The starting design is a helical minibinder of 92 residues. It lies across helices and a neighbouring loop of its target, the FtsK domain of the DNA translocase FtsK from Streptococcus pneumoniae.

Target sequence: GTARAFDLSKMPHLLVAGSTGSGKSVAVNGIIASILMKARPDQVKFMMVDPKMVELSVYNDIPHLLIPVVTNPRKASKALQKVVDEMENRYELFAKVGVRNIAGFNAKVEEFNSQSEYKQIPLPFIVVIVDELADLMMVASKEVEDAIIRLGQKARAAGIHMILATQRPSVDVISGLIKANVPSRVAFAVSSGTDSR

Starting binder sequence: MAEFVFSDEFDELKKLLKEKFGDKGFLFAYQLLQTSEPFSDALKIYIEEGKGNEKAEKVIEFYSKLAKKEFGISEEEFEELVEEIVEFLRKR

Here is the predicted structure of the unmutated complex.
């Protein structure tokens, strides 16, 4: 068979739809497990939001986690904004050192380290995981949507990736602006042939 | 260090550093706090023991020169920046 090394720089932003107990949960946990098998805590950090408190709490002990799994939707909105701020800070750093993306920045870190008495750690990739987007949109829709759009537009070059899951893929949860900015979408709910078409 | 950068306390530090040292001062401190274990270790020594530790002083001196070279931050300004960070962190 074919074995492939996972490359975080090539991970798309994902929008995953499906009912509880569908392939959605397996897919999300599979992605997390794959990353954990291949990356040290200084290479990848997670920002995890689980407003239903049923899927992601098992990860609270891992060293890759930036903050404890966020369950309160208002706090989750704030956490998403902090990721936007991190993205913007990263872009300012990239501009200062004359690079275009995290790969370029981390290559500069490696070059610096080859000549420096004191070594720097590369910037970690950040993976944002929202287990149920609908719960956030019910409470802080404008703030959450704004953060998702801004991250969708520019975050991948900064090493920031989103996995957004929902059991309710309606237009009030997955707006046209979100769809435009998170184009990689996976649906796990299988229904009649009408939906399949 | 990554945990601190995403904390509410860091938001307060960010505002303080931007107000007093401008975007350049903040950006340099942000970079060091995220990526430099030697800098973080030197700050920890300053927090716990104060100034005077030879290894910590050498680290701070190294980054003072880098701040001037890379970000145009004077030695006096960098010393003030380090003092503000240390004092802020002591109060946590």
């Amino acid at each position: 068979g074919t074995a492939r090394a996972f490359d975080l720089s090539k991970m798309p932003h994902l929008l995953v739809a499906g009912s509880t107990g569908s392939g959605k949960s397996v897919a999300v946990n599979g992605i997390i497990a794959s990353i954990l098998m291949k990356a040290r805590p200084d290479q990848v950090k997670f920002m995890m939001v689980d407003p239903k408190m049923v899927e992601l709490s098992v990860y609270n002990d891992i060293p890759h986690l930036l903050i404890p799994v966020v369950t309160n939707p208002r706090k989750a909105s704030k956490a998403l904004q902090k990721v936007v701020d991190e993205m913007e800070n990263r872009y300012e750093l990239f501009a200062k050192v004359g690079v275009r993306n995290i790969a370029g920045f981390n290559a500069k870190v490696e070059e610096f380290n080859s000549q420096s008495e004191y070594k720097q750690i590369p910037l970690p990739f950040i993976v944002v995981i929202v287990d149920e987007l609908a719960d956030l949109m019910m409470v802080a829709s404008k703030e959450v949507e704004d953060a998702i759009i801004r991250l969708g537009q520019k975050a991948r070059a900064a090493g920031i990736h989103m996995i957004l899951a929902t059991q309710r893929p309606s237009v009030d949860v997955i707006s046209g602006l979100i769809k435009a900015n998170v184009p990689s979408r996976v649906a796990f709910a299988v229904s009649s042939g009408t939906d399949s078409r | 260090m990554a945990e601190f950068v995403f904390s509410d306390e860091f938001d307060e530090l960010k505002k303080l550093l931007k107000e007093k040292f401008g975007d350049k001062g903040f950006l340099f401190a942000y970079q060091l706090l995220q990526t430099s274990e030697p800098f973080s270790d030197a700050l920890k020594i300053y927090i716990e023991e104060g100034k005077g530790n030879e290894k910590a002083e050498k680290v701070i001196e190294f980054y003072s020169k880098l701040a001037k070279k890379e970000f145009g931050i004077s030695e006096e300004e960098f010393e003030e920046l380090v003092e503000e960070i240390v004092e802020f962190l002591r109060k946590r």

Binder Phe6 nestles among target Met47, Leu66, Lys82, Val83 and Glu86, while binder Asp8 and Asp11 form salt bridges with nearby target lysines. The binder's third helix covers target Asn89 and Leu93, and its Thr35 makes a backbone hydrogen bond with target Ile121. The fifth helix meets target Phe112 and Tyr118.

All structures and effects here are computed rather than measured, each effect resting on how a structure prediction rates the interface. Every candidate makes substitutions in the baseline, the best binder so far.

## Candidate 1

Serine 7 to aspartate, phenylalanine 26 to leucine and leucine 27 to glutamine give a design predicted to bind far worse. In the baseline, the Ser7 backbone bonds to target Lys82, Phe26 covers target Asn89, and Leu27 rests on target Glu92 and Leu93. The candidate has no reliable placement. Reduced nonpolar cover on the third helix is a plausible cause, but the substitutions cannot be separated.

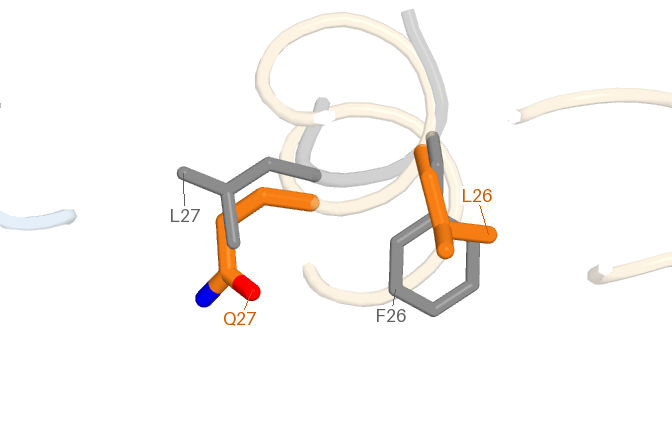
Leucine 27 to glutamine and phenylalanine 26 to leucine, with the old binder overlaid on the new pose, old side chains gray, new ones orange, and no target residues (otherwise blue) near enough to draw. The close-ups each come from a single predicted structure, whose polar contacts are dashed; only those that persist from model to model count as bonds in the text.

## Candidate 2

With proline 38 to asparagine and phenylalanine 62 to aspartate, a weaker binder is expected. Asn38 keeps the proline's contact with target Tyr118. Asp62, however, only grazes that ring, whereas Phe62 lies against both it and target Phe112. A small, charged side chain probably covers this aromatic surface poorly.

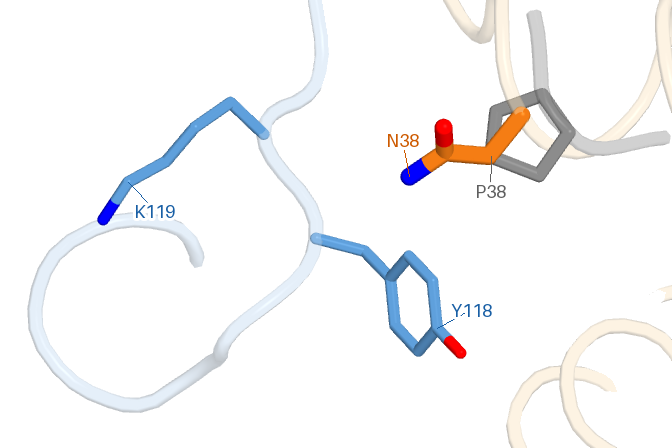
Proline 38 to asparagine, beside target Tyr118 and Lys119.

## Candidate 3

This candidate combines glutamine 34 to glutamate, threonine 35 to leucine and phenylalanine 62 to aspartate, and is predicted to bind worse. Glu34 loses the hydrogen bond to target Glu86, as expected when a carboxylate replaces an amide donor. Leu35 keeps the backbone bond and reaches target Phe105 and Leu123. Asp62 hydrogen-bonds to target Tyr118 but leaves Phe112 and sits near the like-charged Glu117.

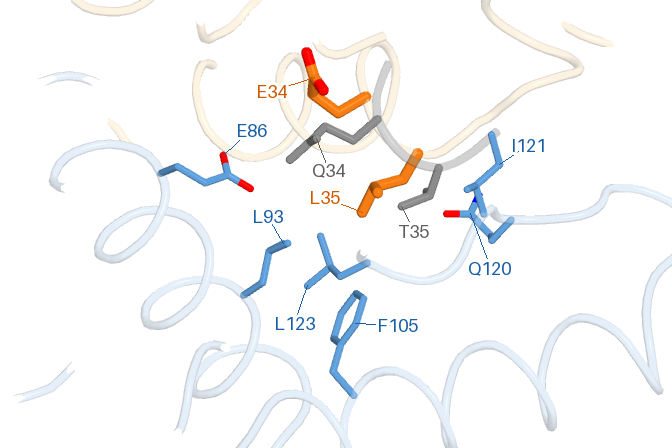
Threonine 35 to leucine and glutamine 34 to glutamate, with target Glu86, Phe105, Ile121 and Leu123.

## Candidate 4

Changing phenylalanine 6 to histidine and tyrosine 63 to histidine is expected to yield a far weaker binder. Phe6 normally fills the largely nonpolar site around target Met47 and Val83, and Tyr63 hydrogen-bonds to target Gln120. The new pose is uncertain, though burying a polar histidine at position 6 may well be costly.

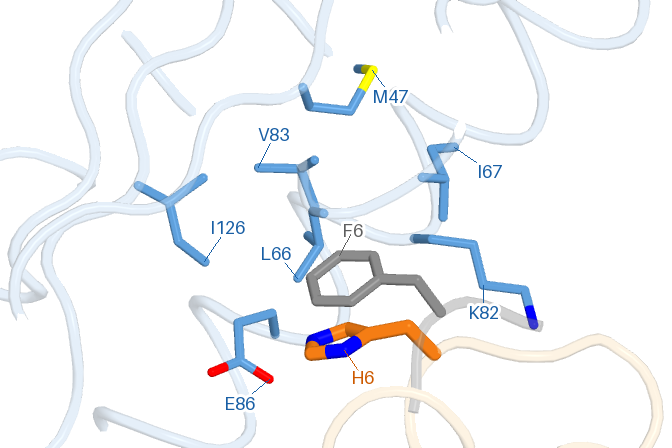
Phenylalanine 6 to histidine, among target Met47, Leu66, Val83 and Ile126.

## Candidate 5

After alanine 2 to methionine and glutamine 31 to lysine, the design is predicted to bind far better. Where Ala2 scarcely reaches the target, Met2 extends from the first helix onto target Leu66, Pro124 and Ile126. Lys31 keeps the contact with target Leu93 and adds Phe105, presumably through its hydrocarbon stem. Either could help by burying nonpolar surface. Elsewhere, binder Lys14 gains a hydrogen bond to target Asn89, and binder Lys18 a salt bridge to target Glu92. Both substitutions enter the baseline.

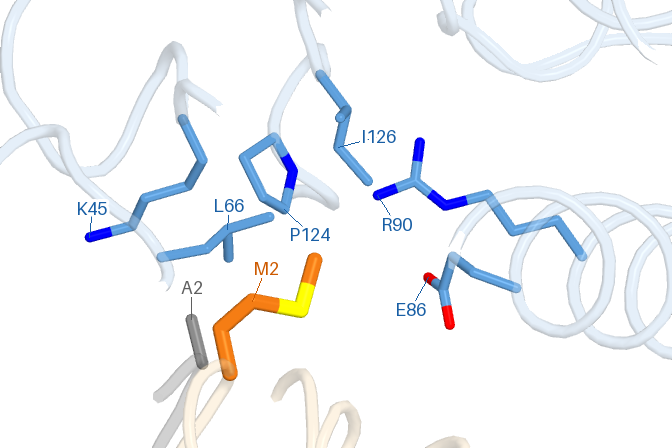
Alanine 2 to methionine, with target Lys45, Leu66, Pro124 and Ile126.

## Candidate 6

Phenylalanine 6 to valine, lysine 14 to alanine and threonine 35 to leucine make what is expected to be a much weaker binder. No trustworthy pose emerges. Valine is probably too short for the site Phe6 fills, and alanine cannot reproduce the lysine's bond to target Asn89. The part played by Leu35 is unknown.

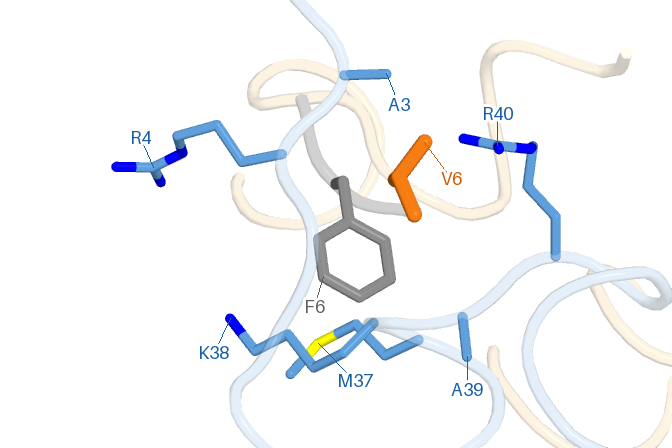
Phenylalanine 6 to valine, with the old binder overlaid on the new pose near target Arg4, Met37, Lys38 and Arg40.

## Candidate 7

A design carrying leucine 27 to phenylalanine and phenylalanine 62 to glutamate is predicted to bind far worse. Baseline Leu27 fits against target Glu92, Leu93 and Lys96, where a ring might be crowded, and Glu62 removes an aromatic partner for target Phe112 and Tyr118. Without a dependable pose, both explanations are tentative.

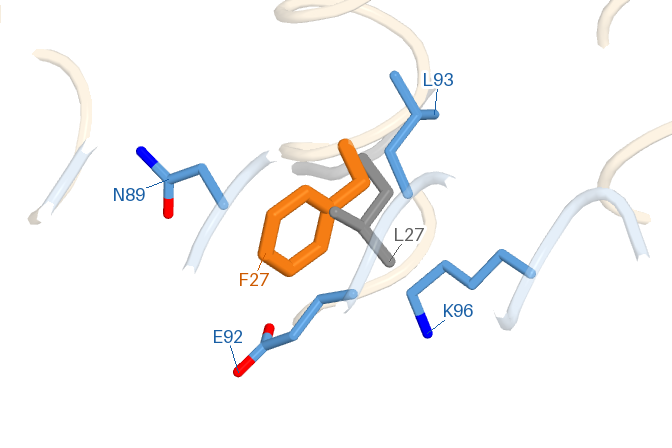
Leucine 27 to phenylalanine, beside target Asn89, Glu92, Leu93 and Lys96.

## Candidate 8

The substitutions are glutamate 3 to alanine, threonine 35 to valine and phenylalanine 62 to aspartate, and a far weaker binder is expected. Position 3 remains marginal, and Val35 preserves the backbone bond to target Ile121. Asp62 loses target Phe112, while binder Pro38 and Val59 come away from target Tyr118, suggesting a looser hold on the aromatic patch.

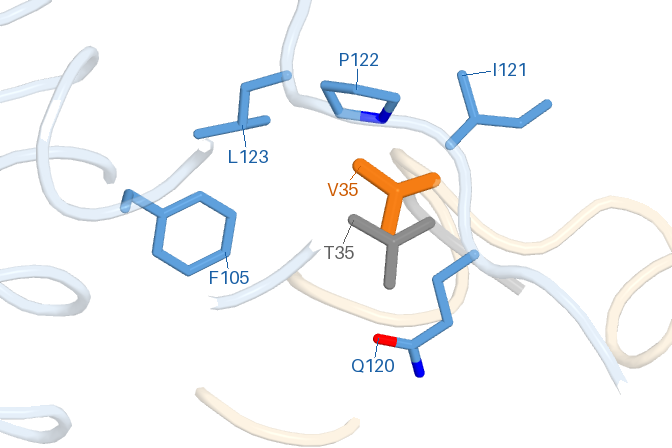
Threonine 35 to valine, with target Phe105, Gln120, Ile121 and Leu123.

## Candidate 9

With lysine 31 to tyrosine and phenylalanine 71 to tryptophan, the design is predicted to bind worse. Tyr31 touches the same target residues as the lysine, Leu93 and Phe105. Trp71 keeps target Lys96 but trades Val97 for Leu93. The bulkier rings may shift the binder, since its Phe6 loses target Ile126 and its salt bridges rearrange.

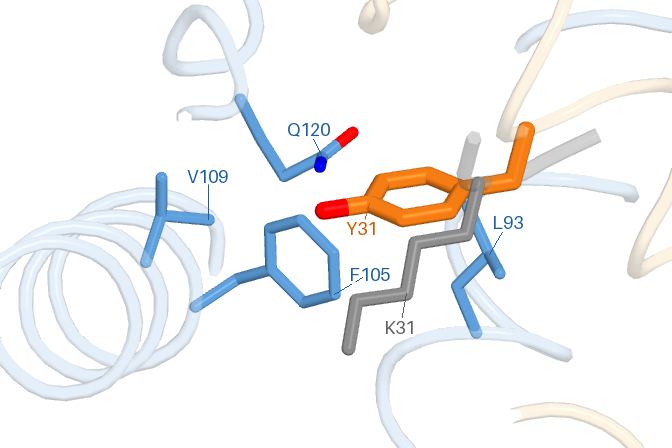
Lysine 31 to tyrosine, near target Leu93, Phe105 and Val109.

## Candidate 10

Valine 5 to isoleucine and serine 40 to valine are expected to produce a slightly stronger binder. Position 5 only brushes target Glu86 before and after, and position 40, in the fourth helix, makes no lasting target contact. The contacts do not explain the gain. Both substitutions are carried forward.

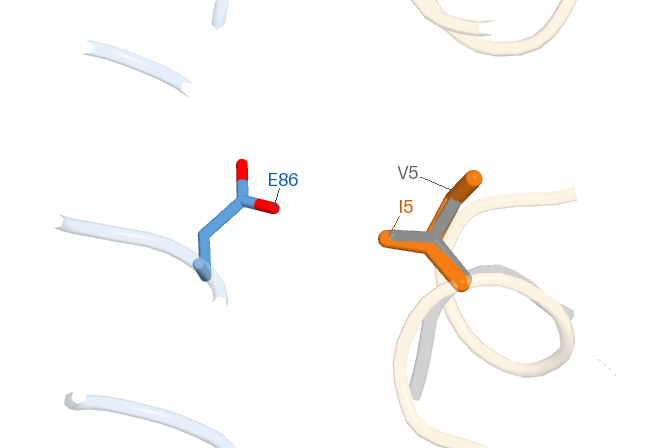
Valine 5 to isoleucine, beside target Glu86.

## Candidate 11

Together, aspartate 11 to glutamate, tyrosine 30 to histidine and glutamine 34 to histidine give a design predicted to bind far worse. In the baseline, Asp11 pairs with target Lys82 and Gln34 touches target Leu123. Tyr30 hydrogen-bonds to target Glu86 while lying across Asn89, Arg90 and Leu93. The smaller histidine may be unable to do both jobs, although the new pose is too uncertain to tell.

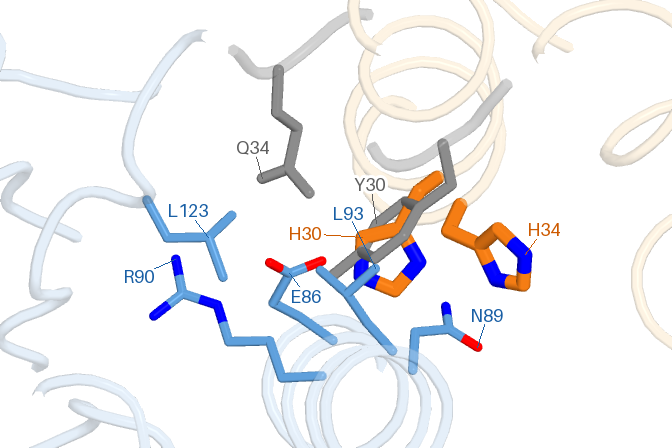
Tyrosine 30 to histidine and glutamine 34 to histidine, with target Glu86, Asn89, Arg90, Leu93 and Leu123.

## Candidate 12

Phenylalanine 62 to methionine, glutamate 70 to leucine and phenylalanine 71 to isoleucine are expected to make a far weaker binder. Glu70 is peripheral, but Phe62 covers target Phe112 and Tyr118, and Phe71 covers target Lys96 and Val97. The candidate cannot be placed confidently. Since all the replacements are nonpolar, shape may matter as well as hydrophobicity along the fifth helix.

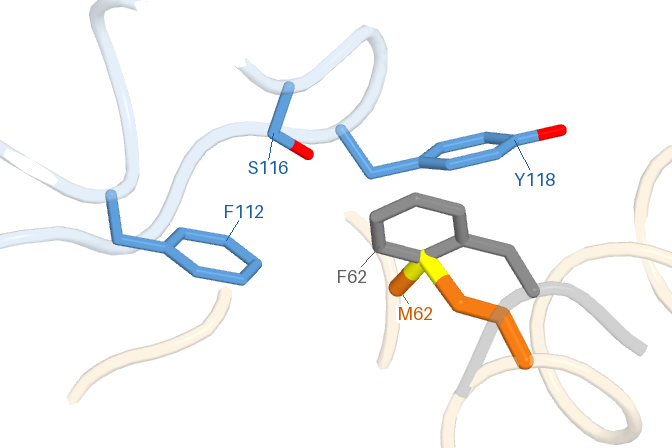
Phenylalanine 62 to methionine, with target Phe112, Ser116 and Tyr118.

## Candidate 13

After methionine 1 to glycine and aspartate 23 to asparagine, the design is predicted to bind about as well as the baseline. Neither original residue has a steady target contact. Asn23 gains a hydrogen bond to target Glu92 as binder Lys18 loses its salt bridge there, perhaps an even exchange. Neither substitution is kept.

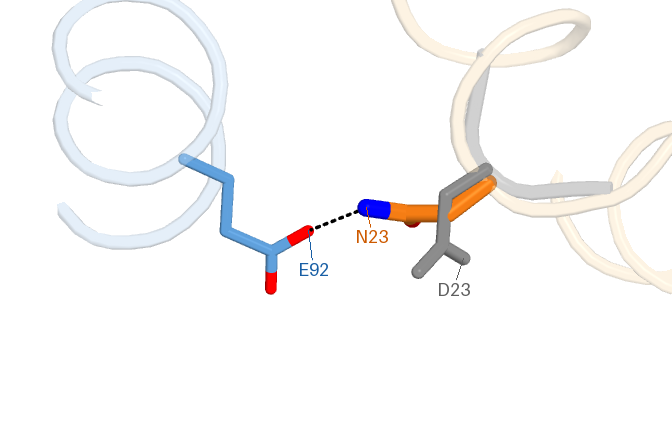
Aspartate 23 to asparagine, beside target Glu92.

## Candidate 14

Pairing glutamine 34 to arginine with phenylalanine 62 to glutamate is expected to give a much weaker binder. Arg34 keeps target Leu123 and forms a salt bridge with Glu86, but also approaches the target's positive Arg90. Glu62 retains target Tyr118 and loses Phe112, while binder Phe6 loses target Met47 and Ile126. Repulsion and lost packing apparently outweigh the new bridge.

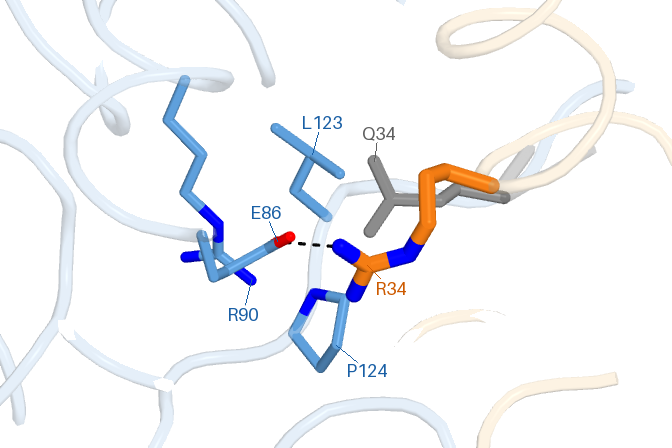
Glutamine 34 to arginine, with target Glu86, Arg90 and Leu123.

## Candidate 15

With lysine 14 to serine and threonine 35 to phenylalanine, the design is predicted to bind far worse. Ser14 gives up the bond to target Asn89. Phe35 keeps the backbone bond and spreads over target Leu93, Phe105, Gln120 and Leu123, yet binder Tyr30 loses Leu93. The added ring may therefore displace useful packing.

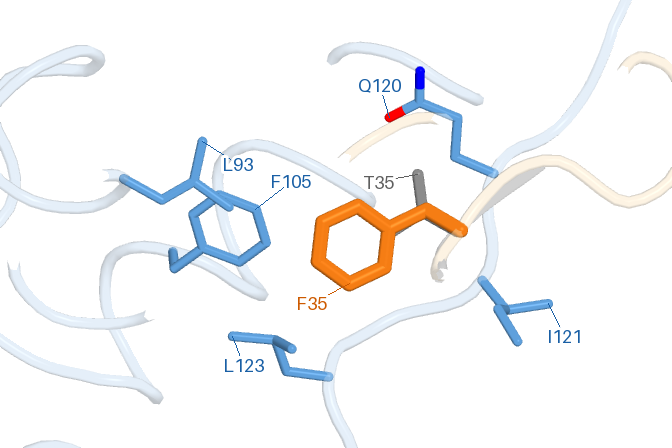
Threonine 35 to phenylalanine, among target Leu93, Phe105, Ile121 and Leu123.

## Candidate 16

Leucine 17 to isoleucine, glutamine 34 to alanine and lysine 58 to arginine are expected to give a slightly stronger binder. Position 17 has no steady target contact, and position 58 still only skims target Tyr118. Ala34 largely withdraws from target Leu123, which binder Thr35 now meets. Binder Met1 also reaches target Ile121, and binder Glu3 pairs with target Lys45, so a subtle resettling may explain the gain. All three substitutions join the baseline.

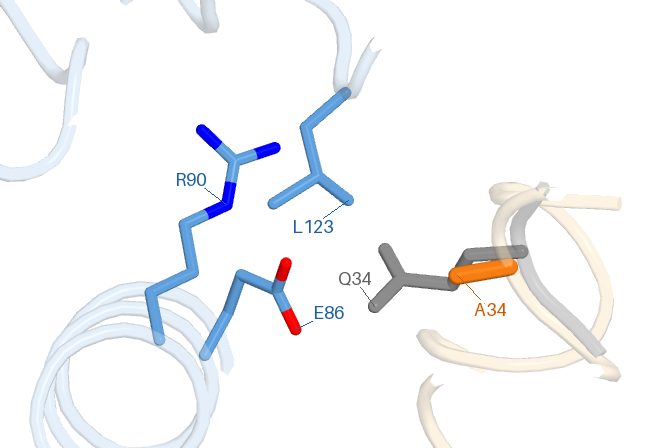
Glutamine 34 to alanine, with target Glu86, Arg90 and Leu123.

## Candidate 17

Changing leucine 66 to valine and glycine 72 to aspartate leaves predicted binding essentially unchanged. Binder Val66 still reaches target Phe112, and position 72 remains in a loop without steady target contact. A smaller nonpolar residue appears sufficient at position 66. The baseline stays as it is.

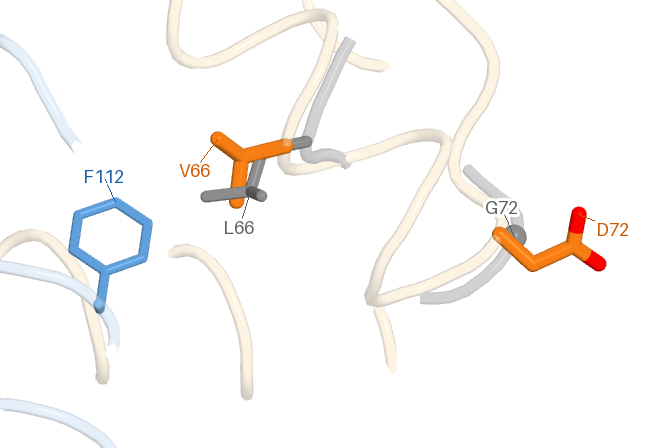
Leucine 66 to valine and glycine 72 to aspartate, with target Phe112.

## Candidate 18

The combination of isoleucine 5 to asparagine and phenylalanine 62 to lysine is predicted to bind far worse. Ile5 hardly meets the target, so losing the Phe62 ring from target Phe112 and Tyr118 seems the likelier cause. No reliable pose is available to support that reading.

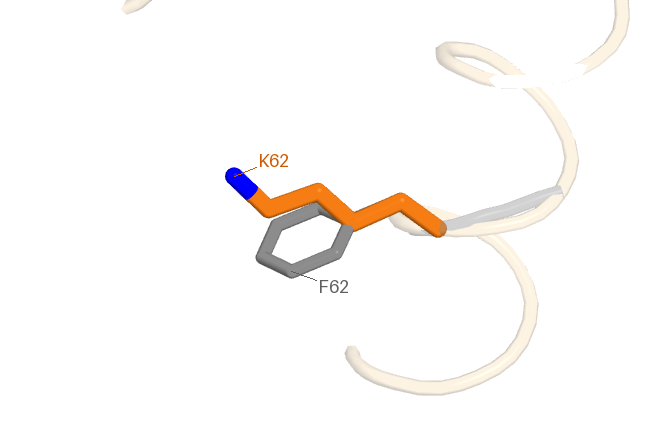
Phenylalanine 62 to lysine, with the old binder overlaid on the new pose and no target residue near enough to draw.

## Candidate 19

With phenylalanine 62 to glutamate and tyrosine 63 to phenylalanine, the binder is expected to be about as strong as the baseline. Glu62 loses target Phe112, but Phe63 settles against target Tyr118 and Gln120, which Tyr63 only grazes. Binder Ser36 also gains a hydrogen bond to Gln120. Neighbouring contacts thus seem able to compensate for the missing ring. The substitutions are not adopted.

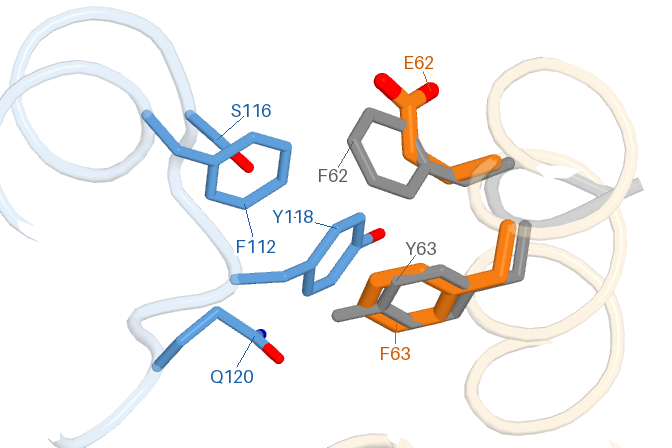
Phenylalanine 62 to glutamate and tyrosine 63 to phenylalanine, with target Phe112, Tyr118 and Gln120.

## The resulting design

The best design is candidate 16, which includes the substitutions of candidates 5 and 10 and is predicted to bind far better than the start, with a confidently modelled interface.

Final sequence: MMEFIFSDEFDELKKLIKEKFGDKGFLFAYKLLATSEPFVDALKIYIEEGKGNEKAERVIEFYSKLAKKEFGISEEEFEELVEEIVEFLRKR

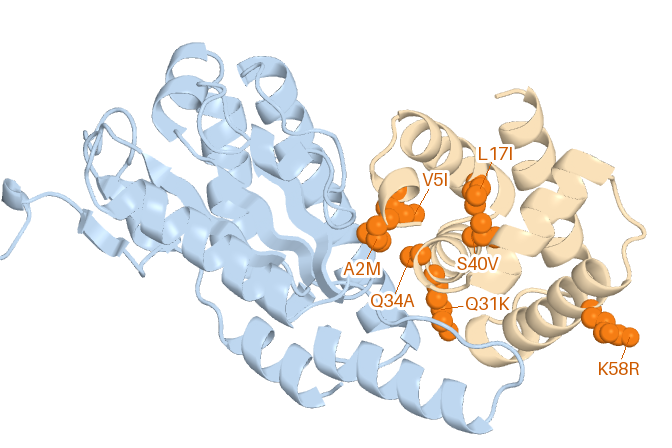
The final complex, with the target pale blue, the binder pale orange and side chains that differ from the start as orange spheres.

On the binder's first helix, the predictions favor large nonpolar side chains: phenylalanine at position 6 for the site around target Met47 and Val83, and methionine at position 2 for target Leu66 and Pro124. Met2 arrives together with Lys31, so the largest gain belongs to the pair. Nearby, binder Asp8 and Asp11 complement target lysines, and binder Lys14 offers a hydrogen bond to target Asn89.

On the third helix, the favored arrangement surrounds target Leu93 with Leu27, Tyr30 and Lys31, the tyrosine also bonding to target Glu86. Thr35 pairs its backbone with target Ile121, and alanine suffices at position 34. On the fifth helix, the predictions favor Phe71 against target Lys96 and Val97, and an aromatic ring against the target's Phe112 and Tyr118 patch, supplied by Phe62 or perhaps in part by Phe63.

The predictions argue against smaller or polar residues at position 6, histidine at 30, charge at 34, nonpolar replacements at 35, and removing the ring at 62 without compensation. Each caution is an inference from substitutions made in combination.